Side-chain replacements in a nanobody designed against FapD

A helical tyrosine, with its broad ring and polar hydroxyl, stood out among the alanines, glycines and methionines of one surface patch on the target. That target was the peptidase C39 domain of FapD, a probable functional amyloid protease from Pseudomonas aeruginosa. All structures and binding outcomes described here were computed, and none was measured.

Target sequence: QKTDFSCGAAALATILEKAYGAPLDEQAVIQGMLAHADPEIVRTQGFSMLDMKRYVESMGMRARGYRIEAAQLEQLKIPAIVLMEIRGYKHFVVLQRTQGEYVYVGDPALGHKRYALTEFAKGWNGIVFAV

Starting nanobody sequence: EVQLVESGGGLVQPGRSLTLSCAASGFTVRTSAMGWYRQAPGKQRELVAAIVFLAIDYADSVKGRFTISRDNAKNSIYLQMNSLRPEDTALYYCAKSNIHSIVALRTGKNLYWGQGTQVTVSS

Residues were numbered sequentially along each chain, without an antibody numbering scheme. The starting nanobody, which could not be placed reliably on the target, served as the first running best.

Trial 1 made the replacement V103->A in CDR3, the nanobody's third binding loop, and computed binding went down. Alanine removed two methyl groups, so lost nonpolar surface was a possible cause, but neither design had a dependable pose in which to check this.

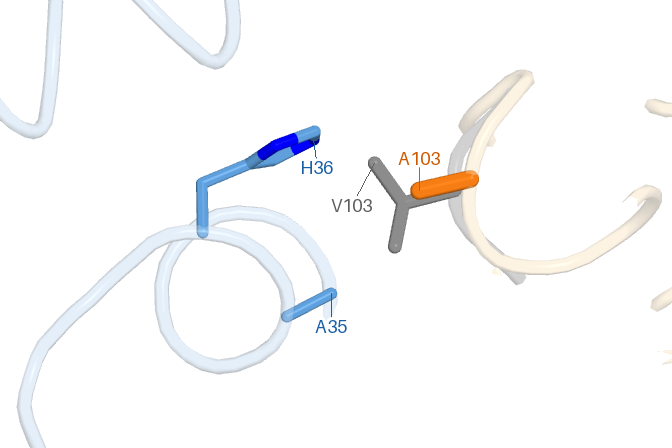
V103->A is shown near target A35 and H36, with the old side chain gray, the new one orange and target residues blue. Dashes in these pictures mark polar contacts in a single prediction; the text goes by what most predictions agree on, which may be fewer bonds.

Trial 2, V52->T + S101->T + V103->G, was disfavored by the calculation. It made CDR2 position 52 more polar, while in CDR3 it added a branch at 101 and removed the side chain at 103. With the pose uncertain, no single replacement could be blamed.

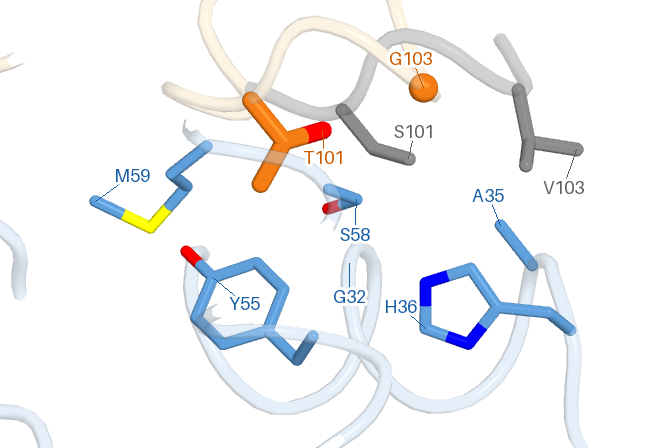
S101->T + V103->G is shown with target G32, A35, H36, Y55, S58 and M59.

In trial 3, I99->L + H100->W + S101->T lowered computed binding. Three consecutive CDR3 residues changed, most conspicuously through tryptophan's large double ring, but there were no trustworthy contacts to explain the result.

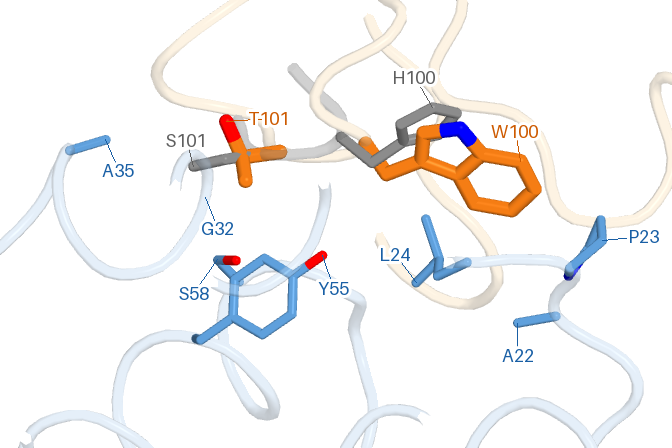
H100->W + S101->T is shown among target residues including L24, G32 and Y55.

Trial 4 tested S101->Q alone, and the calculation disfavored it. Glutamine kept this CDR3 position polar while making it longer and more flexible. Where its amide lay on the target remained unclear.

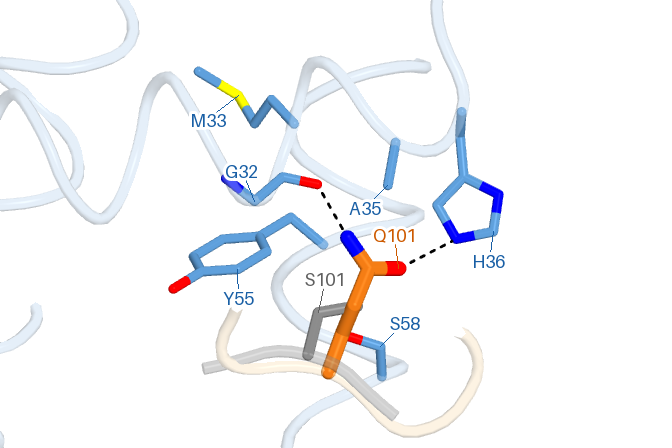
S101->Q is shown with target G32, M33, A35, H36, Y55 and S58.

With I102->H in trial 5, computed binding fell. A polar ring took the place of a branched hydrocarbon in CDR3, though the uncertain placement left the cause open.

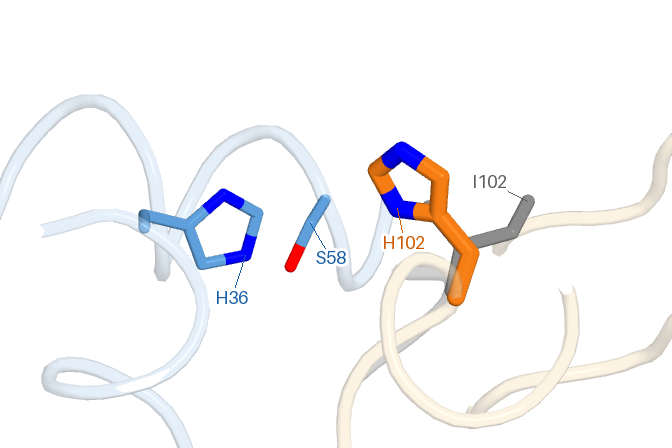
I102->H is shown beside target H36 and S58.

Trial 6 took V103->G on its own and was disfavored. Glycine offered no side chain and allowed the backbone more freedom. Together with the alanine result, this suggested that some bulk was useful here, although the nanobody still had no settled pose.

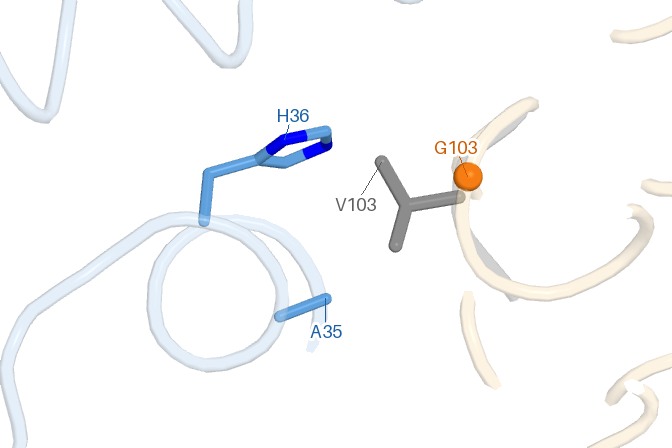
V103->G is shown beside target A35 and H36.

Trial 7 introduced L54->V in CDR2, and computed binding dropped. Valine was also nonpolar, but shorter and branched closer to the backbone. Reach or shape may therefore have mattered, but no reliable contacts supported either reading.

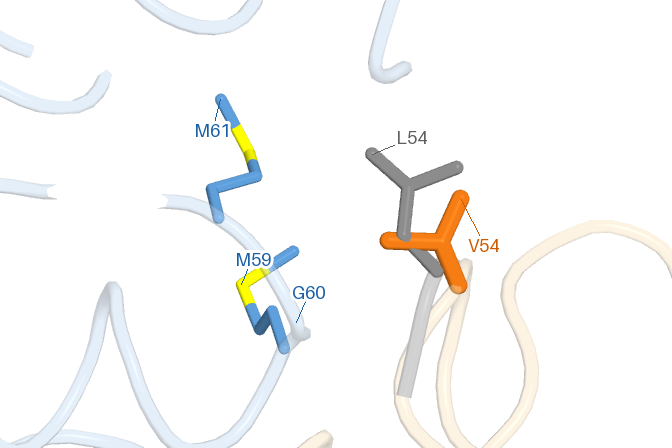
L54->V is shown with target M59, G60 and M61.

In trial 8, V103->K was disfavored by the calculation. Lysine brought length and a positive charge to CDR3, and the pose stayed unresolved. Since shrinking this residue had also hurt, the position seemed to prefer bulk of a nonpolar kind.

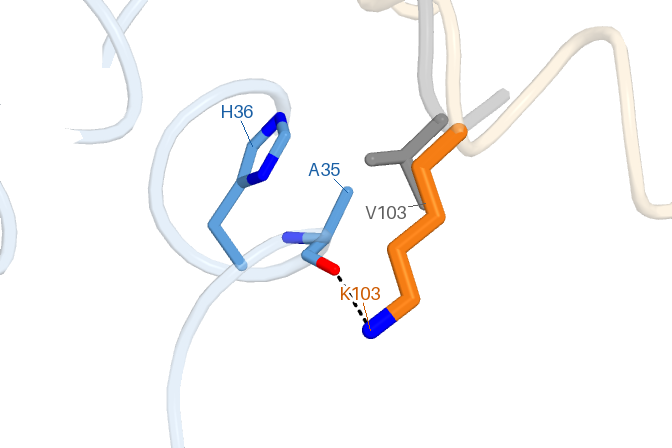
V103->K is shown beside target A35 and H36.

Trial 9 combined R30->S + V52->I + L54->S, and computed binding went down. Small serines replaced a charged residue in CDR1 and a nonpolar one in CDR2, while position 52 grew slightly. These effects could not be separated, and no credible pose emerged. The starting design remained the running best.

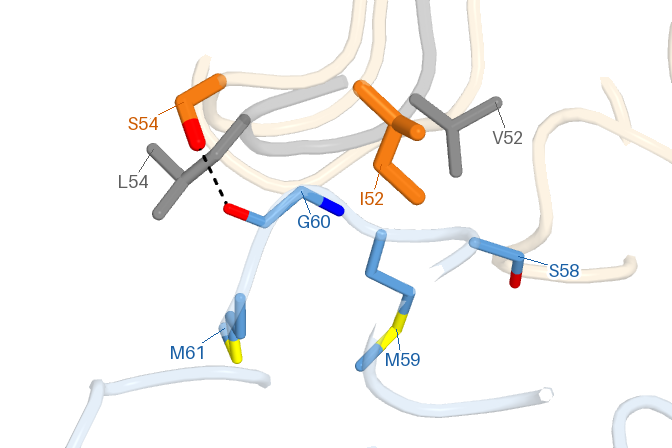
V52->I + L54->S is shown with target S58, M59, G60 and M61.

Trial 10 made H100->V in CDR3, and computed binding went up. Where the histidine design had lacked a reliable placement, this one had a defined interface. Nanobody V100 rested against L24 in a target loop, and its backbone formed a hydrogen bond to Y55, the target's helical tyrosine. A compact hydrocarbon plausibly suited the neighboring leucine better than a polar ring did. This design became the running best.

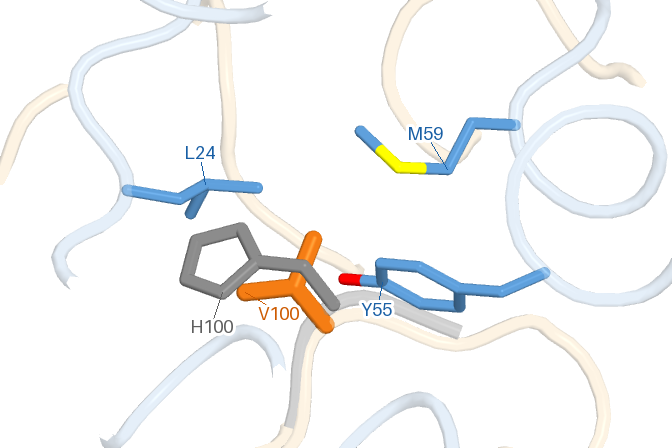
H100->V is shown with target L24, Y55 and M59.

In trial 11, L54->R was slightly favored by the calculation. The CDR2 leucine had lain against target G60 and shared a backbone-to-backbone hydrogen bond with target M59. Arginine kept both and also reached target Y20. Its length may have supplied the small gain, consistent with the loss on shortening to valine, although the Y20 contact did not persist in later models. R54 was carried forward.

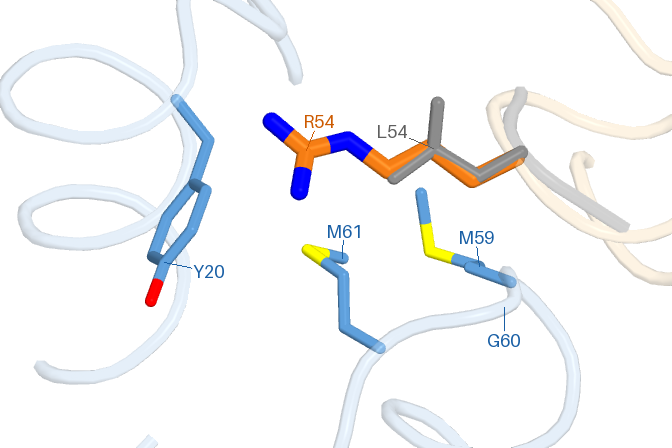
L54->R is shown with target Y20, M59, G60 and M61.

Trial 12, T31->I + V100->L + S101->M, sent computed binding sharply down. In the running best, nanobody T31 had touched target A22, V100 had engaged target L24 and Y55, and S101 had hydrogen-bonded to target H36. Afterward, the nanobody could no longer be placed with confidence. All three side chains had grown, and methionine lacked serine's hydroxyl, so crowding or a lost hydrogen bond could have been responsible. None of these replacements was kept.

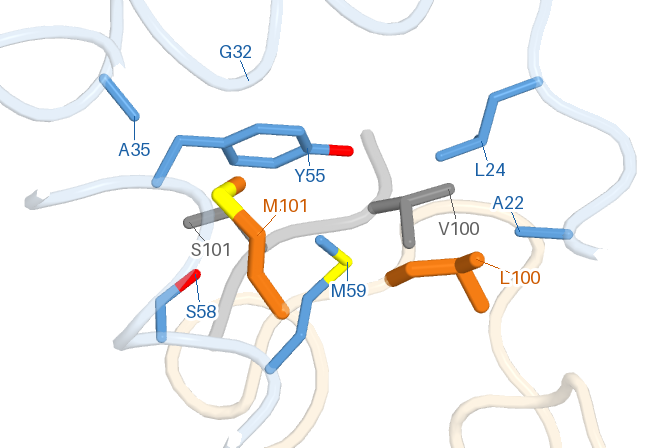
V100->L + S101->M is shown among target residues including L24, G32, A35 and Y55.

Trial 13, R30->I + V100->P + S101->N, raised computed binding. In CDR1, R30 had hydrogen-bonded to the backbone of target G21, whereas I30 lay against the nonpolar ring of target P23. In CDR3, P100 retained valine's contact with target L24 and its backbone hydrogen bond to target Y55, and it also met the target helix at A28 and G32. Nanobody N101 hydrogen-bonded to target H36 as serine had, added a bond to the backbone of target G32, and nestled against target A35, H36 and Y55. Elsewhere, nanobody T31 gained contact with target L24, while V103 drew away from target A35.

Proline may have steadied the loop, and asparagine's amide, able to both donate and accept hydrogen bonds, seemed well matched to its partners. No replacement was isolated, however, so the credit belonged to the set. All three entered the running best.

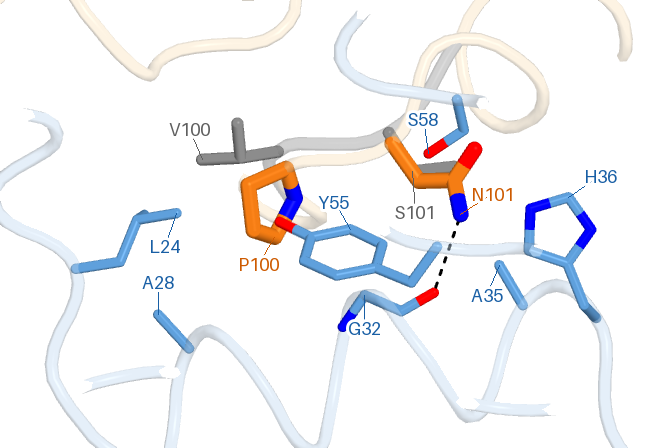
V100->P + S101->N is shown with target L24, A28, G32, A35, H36, Y55 and S58.

Trial 14 brought F53->W + R54->Q + N101->Q, which the calculation disfavored. In CDR2, W53 kept phenylalanine's contacts with target Y20, A22, M59 and M61 and added target G21, while Q54 matched arginine's contacts with target M59 and G60. In CDR3, Q101 retained the hydrogen bonds to target G32 and H36 and added one to target S58. It still lay against target A35 but lost the close packing with H36 and Y55. Nanobody P100 also lost target G32, while V103 gained target H36.

The longer amide may have disturbed the fit of CDR3, in keeping with trial 4, though the CDR2 replacements could also have contributed. The new contacts did not make a better design, and the running best stood.

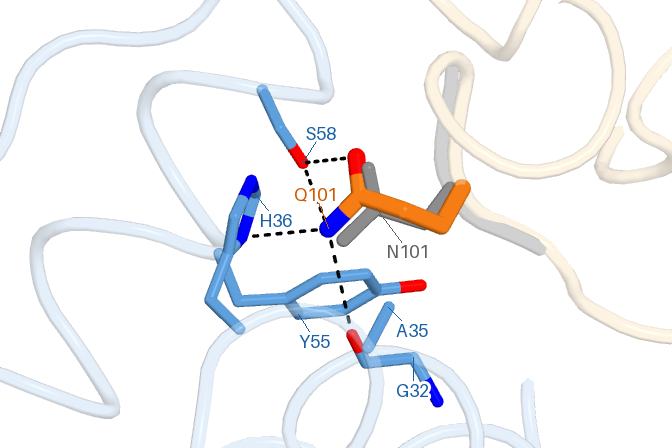
N101->Q is shown with target G32, A35, H36, Y55 and S58.

After V103->L in trial 15, computed binding was about unchanged. The CDR3 valine had only grazed target A35 and H36, and leucine settled against both. The extra nonpolar contact appeared to be tolerated without offering a clear benefit, so V103 stayed.

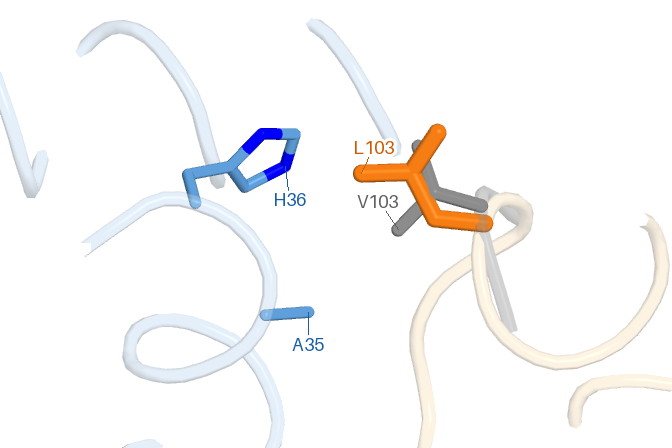
V103->L is shown beside target A35 and H36.

Trial 16 made L111->N in CDR3, and computed binding went down slightly. Neither the nonpolar leucine nor the polar asparagine had a lasting contact with the target. Elsewhere, nanobody T31, R54 and I99 gained contacts with target P23, M61 and Q31, respectively, which did not explain the decline. L111 was retained.

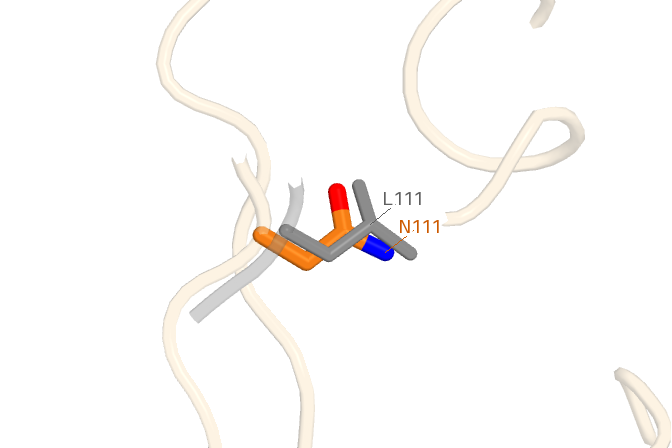
L111->N is shown with no target residue near enough to be drawn.

The overall best design came from trial 13 and differed from the start by R30->I + L54->R + H100->P + S101->N. Its computed binding was far above that of the start, and its predicted interface was moderately confident.

Final nanobody sequence: EVQLVESGGGLVQPGRSLTLSCAASGFTVITSAMGWYRQAPGKQRELVAAIVFRAIDYADSVKGRFTISRDNAKNSIYLQMNSLRPEDTALYYCAKSNIPNIVALRTGKNLYWGQGTQVTVSS

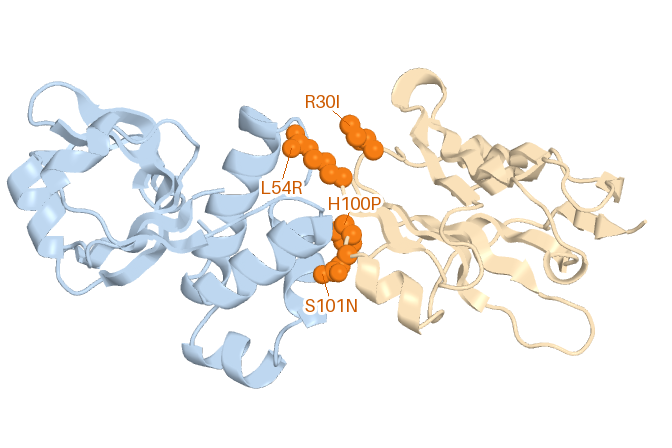
The whole final complex is shown with the target pale blue, the nanobody pale orange and the side chains that differ from the start as orange spheres.

Taken together, the predictions favored an interface shared among all three loops. In CDR1, I30 and T31 supplied modest, uncharged side chains against the target loop from A22 to L24. In CDR2, the aromatic F53 lay among target Y20, A22, M59 and M61, while R54 and A55 both formed backbone-to-backbone hydrogen bonds with target M59. A long arginine at nanobody position 54 was slightly preferred to leucine, and the shorter valine was disfavored.

In CDR3, the predictions favored a compact nonpolar residue at position 100, facing target L24 with its backbone bonded to target Y55. Valine showed this on its own, and proline did so as part of a set. That set also placed a short polar amide at position 101, within hydrogen-bonding reach of target G32 and H36. At nanobody position 103, valine and leucine fared about equally.

The calculation argued against glycine, alanine or lysine at nanobody position 103, histidine at 102 and glutamine at 101, though mostly in designs whose placement was uncertain. It argued most strongly against the combination that put larger hydrophobic side chains at nanobody positions 31, 100 and 101 together.